# A nanobody against methylated-DNA--[protein]-cysteine S-methyltransferase

The starting design was a 116-residue nanobody (VHH) lying across helices and adjoining loops of its target, methylated-DNA--[protein]-cysteine S-methyltransferase.

Target sequence: MKTQSPKSFTERVHEIVAQIPKGEVLTYKQVAIMAGKPQAARAVGMIMSKNRSPKIPCHRVIRTDGKMGGYAMGGIERKKQILKEEGYEAL

Starting nanobody: QLQLVESGGGLVQAGGSLRLSCTASGSTFISGWFRQGPGKEREFVAVILWKNGSSYYVDSVKGRFTISRDNAKNTLYLQMNSLKSEDTAVYYCAAIDAVRTNGLYWGKGTRVTVSS

The two are predicted to dock like this:
């Protein structure tokens, strides 16, 4: 008998963010919606702030207004630089 | 802008099956199904991820519903088996546009009514 638990919200967020292509972004709200909790954008932000894995491109998650938000691996200016190197052009 | 058109809704007896389709006007990389029952808020049903095909389901439909897609046709499916009266809802397709970042788009919905 298989006893596998359902994937948690955190695991769903990680999988969604891991699939954001280089040069693209999602907003915290879009990630929350697609992870199944449309009202949980702040929780997505907390999950991203705790991420230390380079396999999870948390720099590709930004605010709905187009502003960066935080970035645990070097701050906002580092996040902007990485996104620019990946080909994302913020307005 | 991405356009999403759902089809396949209708009236079905409890225990029956329906297959919903959602055709997108362009490529998507994350897409899913949500539903809104009478007097309820819109809730997550299922999502499928573009690269690895991982899928997630709300617990109440697990084992009964299957999300899938046909990338050549830009079409998302929801196979709904063993339908229950509590599955009665308007079902919405949602997708993120693979060409335009930041775009989250919704269809107009297709109604599913499960009679007992």
């Amino acid at each position: 008998m298989k006893t596998q638990s359902p994937k948690s919200f955190t695991e769903r967020v990680h999988e969604i963010v891991a699939q954001i292509p280089k040069g693209e972004v999602l907003t915290y709200k879009q990630v929350a919606i697609m992870a199944g909790k449309p009202q949980a954008a702040r929780a997505v932000g907390m999950i991203m702030s705790k991420n230390r894995s380079p396999k999870i491109p948390c720099h590709r998650v930004i605010r709905t207004d187009g502003k960066m938000g935080g970035y645990a691996m070097g701050g906002i200016e580092r996040k902007k630089q990485i996104l620019k190197e990946e080909g994302y052009e913020a307005l | 802008q991405l356009q999403l058109v759902e089809s396949g809704g209708g009236l079905v007896q409890a225990g029956g099956s329906l297959r919903l389709s959602c055709t997108a006007s362009g490529s998507t990389f994350i897409s899913g199904w949500f539903r809104q029952g009478p007097g309820k808020e819109r809730e997550f049903v299922a999502v499928i991820l573009w690269k690895n095909g991982s899928s997630y389901y709300v617990d109440s439909v697990k084992g009964r519903f299957t999300i899938s897609r046909d990338n050549a046709k830009n079409t998302l499916y929801l196979q709904m088996n063993s339908l229950k009266s509590e599955d009665t809802a308007v079902y919405y397709c949602a997708a993120i546009d693979a060409v335009r970042t930041n775009g989250l788009y919704w269809g107009k919905g297709t109604r599913v009514t499960v009679s007992s």

All structures and binding effects described here were computed, not measured. Residues are numbered sequentially along each chain, not by an antibody scheme.

The binder's Ile30, Phe34, Val47, Leu104 and Trp106 covered a hydrophobic patch formed by target Ile16, Ile33 and Met34. Binder Phe29 lay against target Ile20 and Pro21, and binder Ile96 against target Leu26. On the polar rim, binder Tyr56 met target Lys7, Arg12 and Glu15, while binder Lys51 and Asn52 hydrogen-bonded to target Gln19.

## The edge at target Glu24

Our calculations indicated that A98T was roughly neutral toward complex formation. Alanine had no lasting target contact, threonine only grazed target Glu24, and binder Thr101 stopped resting on that glutamate. The starting design remained the running best.

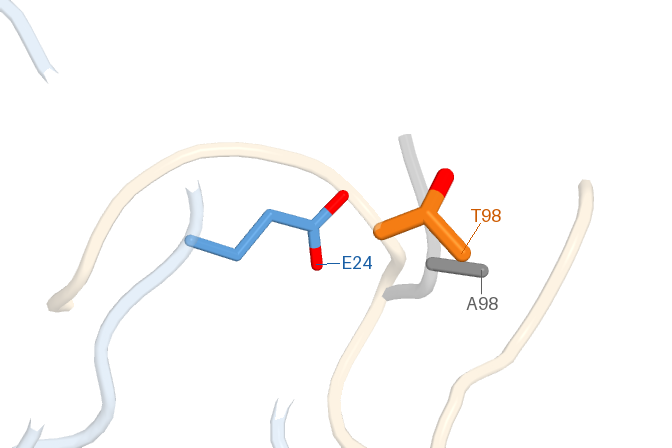
A98T near target Glu24, with the old side chain in gray, the new one in orange and the target in blue. Here and below, any dashes link polar atoms that lie close in one sampled model; the text counts only contacts that most of the models share.

T101S: no clear change in predicted binding, so the swap was not kept. Losing threonine's methyl group left only a light touch on target Glu24, which suggests that this packing contributed little.

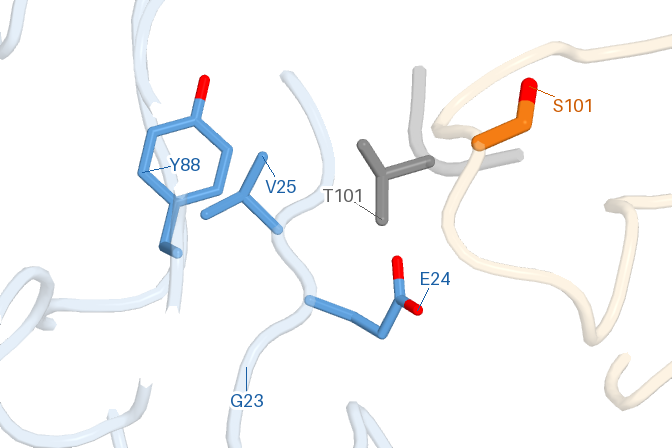
T101S with target Gly23, Glu24, Val25 and Tyr88.

## The hydrophobic patch around target Met34

I30W with S31I probably impaired binding, according to the model, and both were dropped. Tryptophan kept isoleucine's contacts with target Ile16 and Met34 and added Leu26, while binder position 31 skimmed Met34 before and after. The large ring may have fitted poorly despite its reach, but the swaps were not separated.

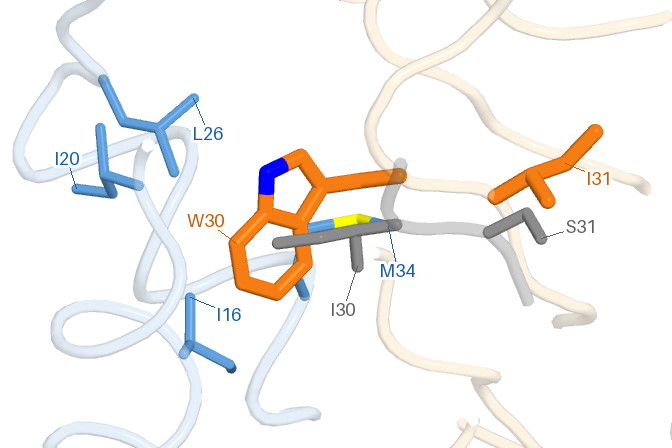
I30W and S31I with target Ile16, Ile20, Leu26 and Met34.

For G32T with I96Y, the predicted effect was unfavorable, and neither was kept. The nanobody docked differently: Tyr96 lay against target Gly23, Val25 and Tyr88 instead of Leu26, and position 32 brushed target Gln30 instead of Met34. Extra bulk at either site may have been incompatible with the original seating.

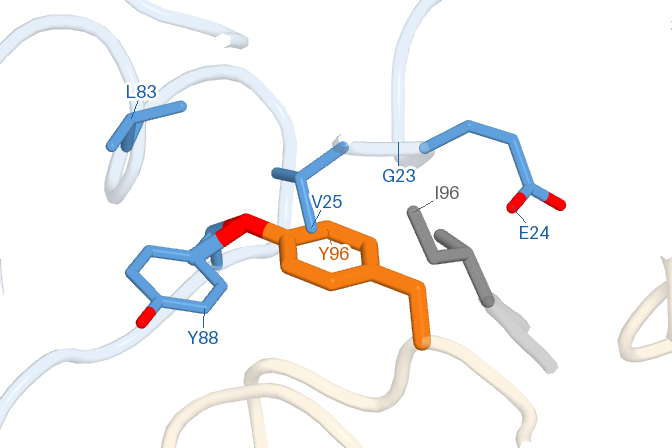
I96Y, with the old binder laid onto the new pose, near target Gly23, Glu24, Val25, Leu83 and Tyr88.

Our model suggested that L104G greatly hindered recognition of the target. Leucine had covered target Ile33 and Met34, whereas glycine held no stable contact. The pose shifted, and binder Ile30, Tyr56 and Thr101 lost their packing against target Ile16, Lys7 and Glu24, respectively. New contacts from binder Trp50 to target Pro21 and binder Tyr56 to target Ile16 apparently could not compensate. Leucine, likely a hydrophobic anchor, stayed.

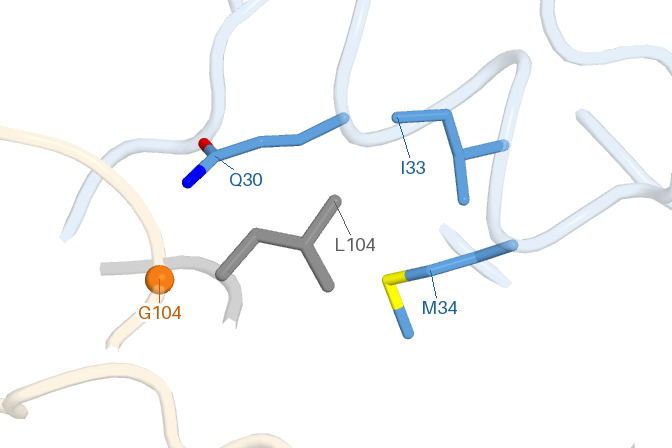
L104G with target Gln30, Ile33 and Met34.

## Along the helix from target Arg12 to Gln19

Y56D seemed to hurt predicted binding and was discarded. Aspartate stayed against target Lys7 and Arg12 and formed a salt bridge with Arg12, but tyrosine's hydrogen bond to target Glu15 disappeared. The salt bridge may not have repaid the cost of removing the ring and placing an acid near Glu15.

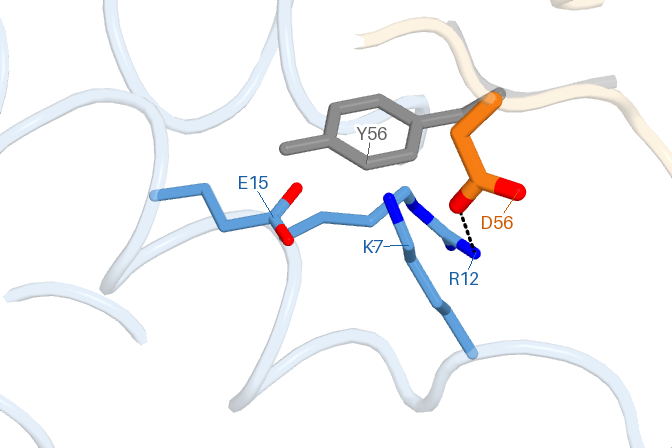
Y56D with target Lys7, Arg12 and Glu15.

The calculations indicated that I30Y with N52V disfavored complex formation. Binder Tyr30 added contact with target Leu26 and hydrogen bonds to the backbone of target Ile16 and Ile20, but valine could not reproduce asparagine's hydrogen bond to target Gln19. Either swap could have been responsible, and neither went forward.

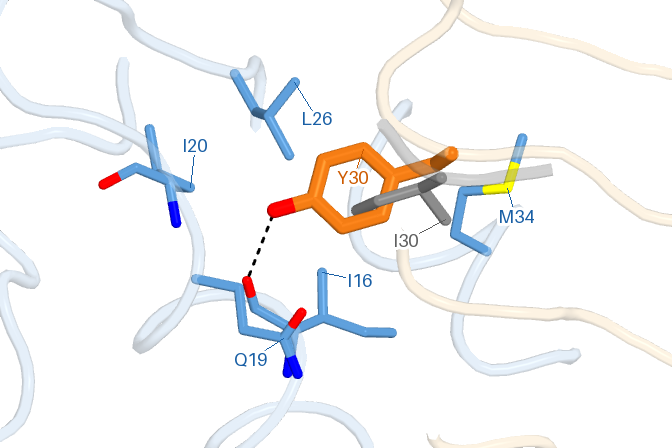
I30Y with target Ile16, Gln19, Ile20, Leu26 and Met34.

Y56E: a far worse binder in the prediction, and it was rejected. Tyrosine had engaged target Lys7, Arg12 and Glu15, but this variant could not be placed reliably, leaving no new contacts to interpret. As with aspartate, loss of the ring and repulsion from Glu15 were plausible causes.

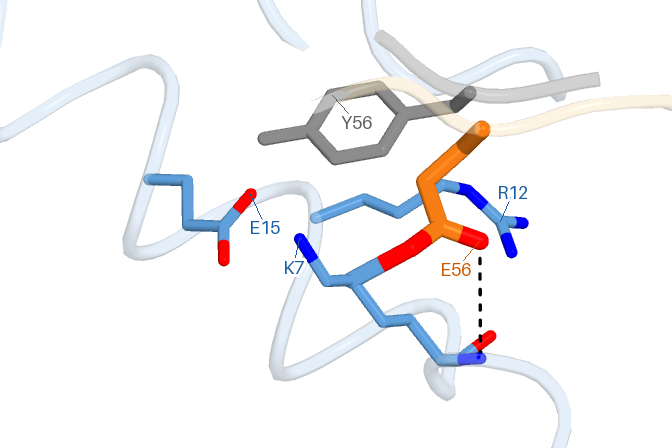
Y56E with target Lys7, Arg12 and Glu15.

G32N with Y56H probably impaired binding severely, by our calculations, and the starting design remained the running best. Again no trustworthy arrangement emerged. Asparagine added bulk where glycine had just reached target Met34, and histidine shortened the aromatic side chain, but their separate effects could not be read here.

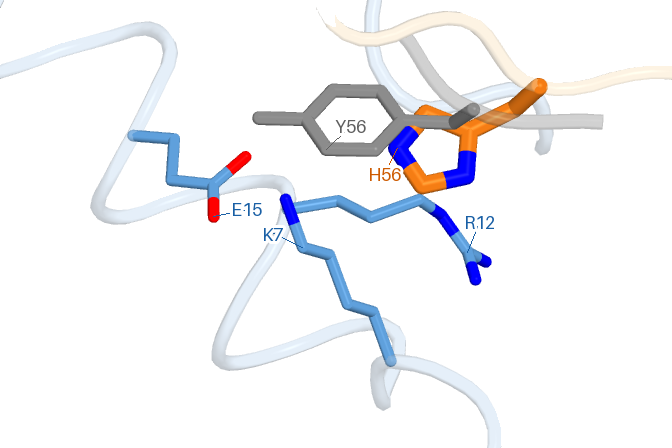
Y56H with target Lys7, Arg12 and Glu15.

## The loops facing target Gln30, Gln19 and Met34

For N102S with G103A, the computed effect on binding was favorable, and this variant became the running best. Both positions had only grazed target Gln30, and both now hydrogen-bonded to it through their backbones. The swaps may therefore have worked by shaping the loop to present its main chain to the glutamine.

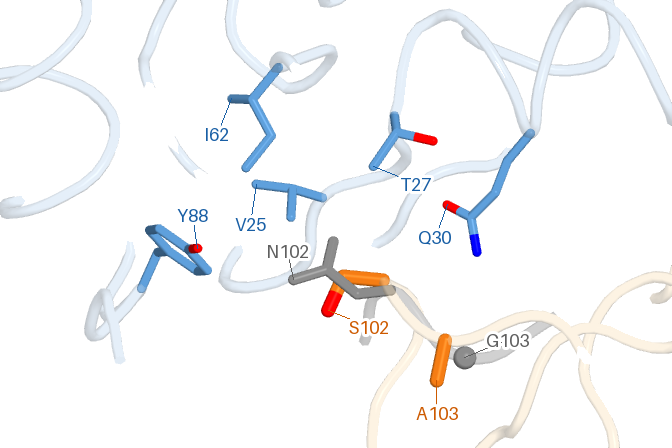
N102S and G103A with target Val25, Thr27, Gln30, Ile62 and Tyr88.

The model suggested that K51G hindered recognition, so lysine stayed. Glycine preserved the backbone hydrogen bond to target Gln19 but lost lysine's packing against it, and binder Leu104 lost contact with target Gln30. Reduced packing or a looser loop may have mattered in this background.

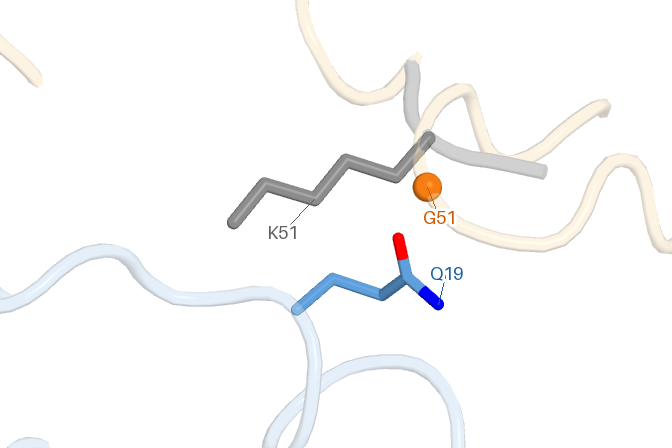
K51G beside target Gln19.

I30Y alone seemed to hurt predicted binding badly and was dropped. In the running best, isoleucine rested on target Met34, and tyrosine reached Ile16 as well. However, binder Val47 came off Met34, and binder Ser54 lost a hydrogen bond to target Glu15. Every variant with a large ring at position 30 had fared worse, suggesting limited room there.

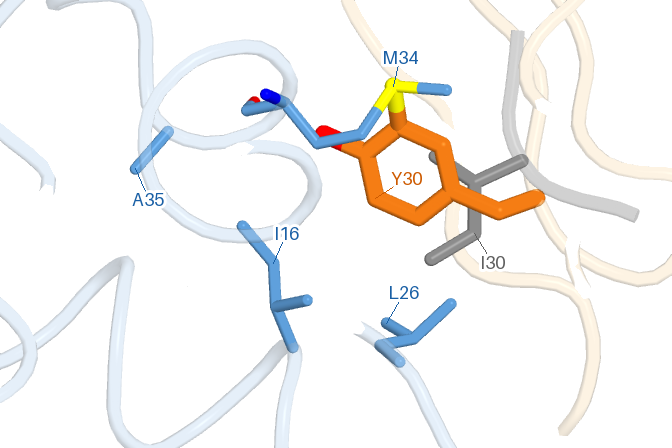
I30Y with target Ile16, Leu26, Met34 and Ala35.

Our calculations indicated that the reversal S102N disfavored complex formation, so serine was retained. The backbone hydrogen bond to target Gln30 survived, and the contacts did not explain the loss. The comparison did show that Ser102 itself contributed when Ala103 was present.

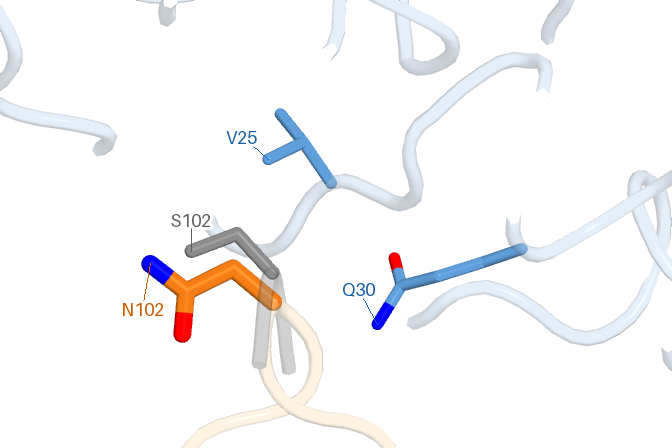
S102N with target Val25 and Gln30.

## Around the rim: target Glu15, Pro21 and the glutamines

Y56H alone: a worse predicted binder, and tyrosine stayed. Histidine kept the contacts with target Lys7 and Arg12 and the hydrogen bond to Glu15, but no longer lay against Glu15 as tyrosine had. A hydrogen bond was apparently insufficient without the larger ring's surface.

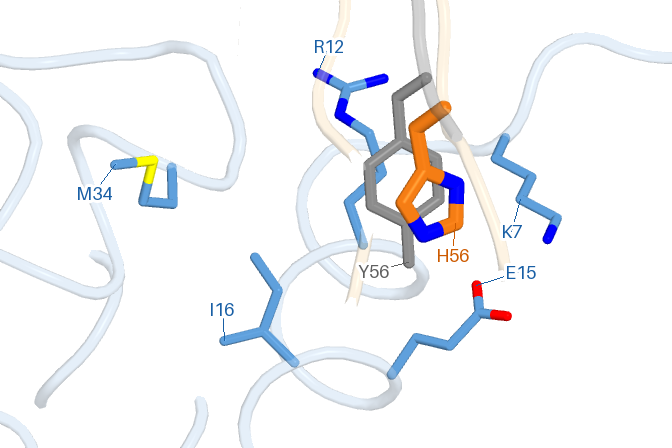
Y56H with target Lys7, Arg12, Glu15, Ile16 and Met34.

F29L probably improved binding, as modelled, and joined the running best. Phenylalanine had contacted target Pro21 and Leu26, whereas leucine kept only Pro21, and binder Asn52 lost its hydrogen bond to target Gln19. A smaller hydrophobic side chain may have sat more comfortably, but the contacts did not account for the gain.

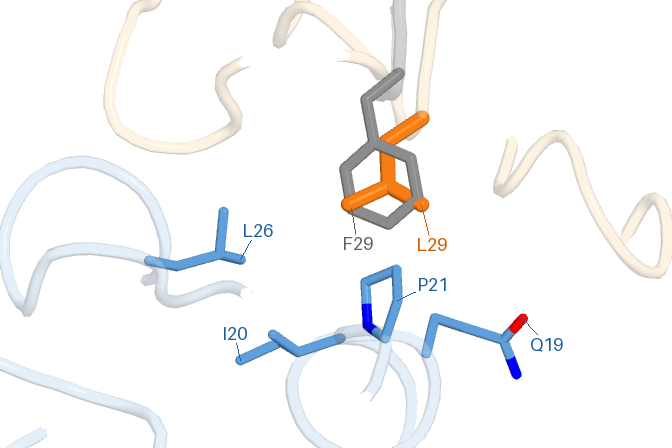
F29L with target Gln19, Ile20, Pro21 and Leu26.

For N52T with A103K, the predicted effect was about neutral, and neither was adopted. Position 52 only brushed target Gln19 with either residue, and lysine kept alanine's backbone hydrogen bond to target Gln30. Such tolerance was consistent with a contact made through the main chain.

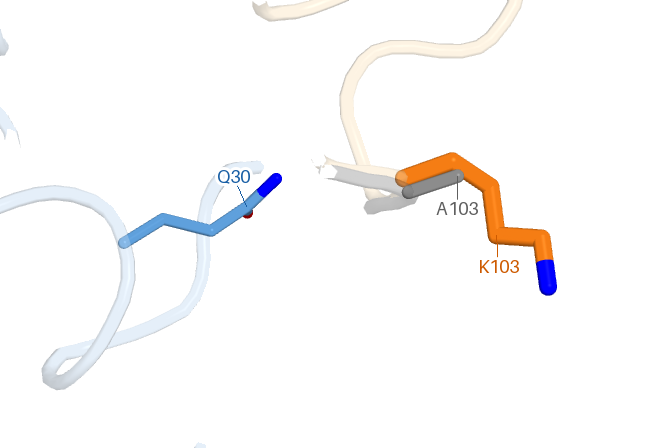
A103K beside target Gln30.

Our model suggested that K51G with N52T left recognition about the same, and the running best stood. Glycine reduced lysine's packing against target Gln19 to a glancing touch, and position 52 stayed marginal. Binder Tyr56 moved its hydrogen bond from the backbone of target Met34 to target Glu15. K51G had been unfavorable earlier, so its cost apparently depended on the surrounding sequence.

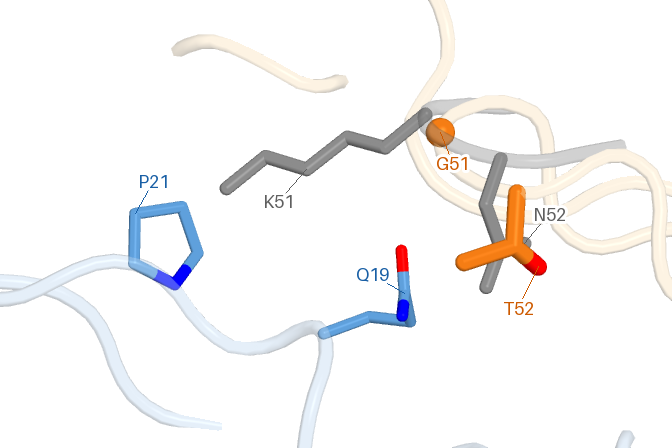
K51G and N52T with target Gln19 and Pro21.

## The whole interface

The best design carried F29L, N102S and G103A. It was predicted to bind far better than the start, with moderate confidence in the modelled interface.

Final nanobody: QLQLVESGGGLVQAGGSLRLSCTASGSTLISGWFRQGPGKEREFVAVILWKNGSSYYVDSVKGRFTISRDNAKNTLYLQMNSLKSEDTAVYYCAAIDAVRTSALYWGKGTRVTVSS

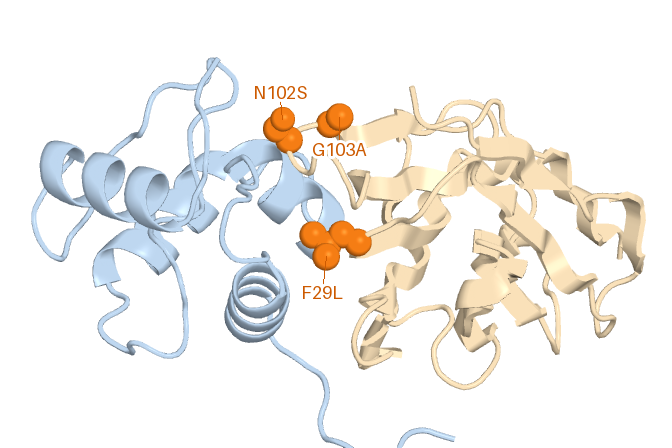
The final complex, with the target in pale blue, the binder in pale orange and the side chains changed by F29L, N102S and G103A as orange spheres.

The predictions favored hydrophobic cover for target Ile16, Leu26, Ile33 and Met34, supplied by the binder's aliphatic Ile30, Ile96 and Leu104, with leucine preferred to phenylalanine at position 29 against target Pro21. Binder Phe34, Val47 and Trp106 also covered the patch but were never varied.

On the rim, they favored tyrosine at binder position 56, against target Lys7 and Arg12, and a loop at positions 101 to 103 whose backbone hydrogen-bonded to target Gln30. Serine was preferred to asparagine at 102, while 103 appeared to accept alanine or lysine.

The predictions argued against large rings at binder position 30, glycine at 104, and acids or histidine at 56. Enlarging binder Gly32 or Ile96 also looked risky, although those swaps were tried only in pairs.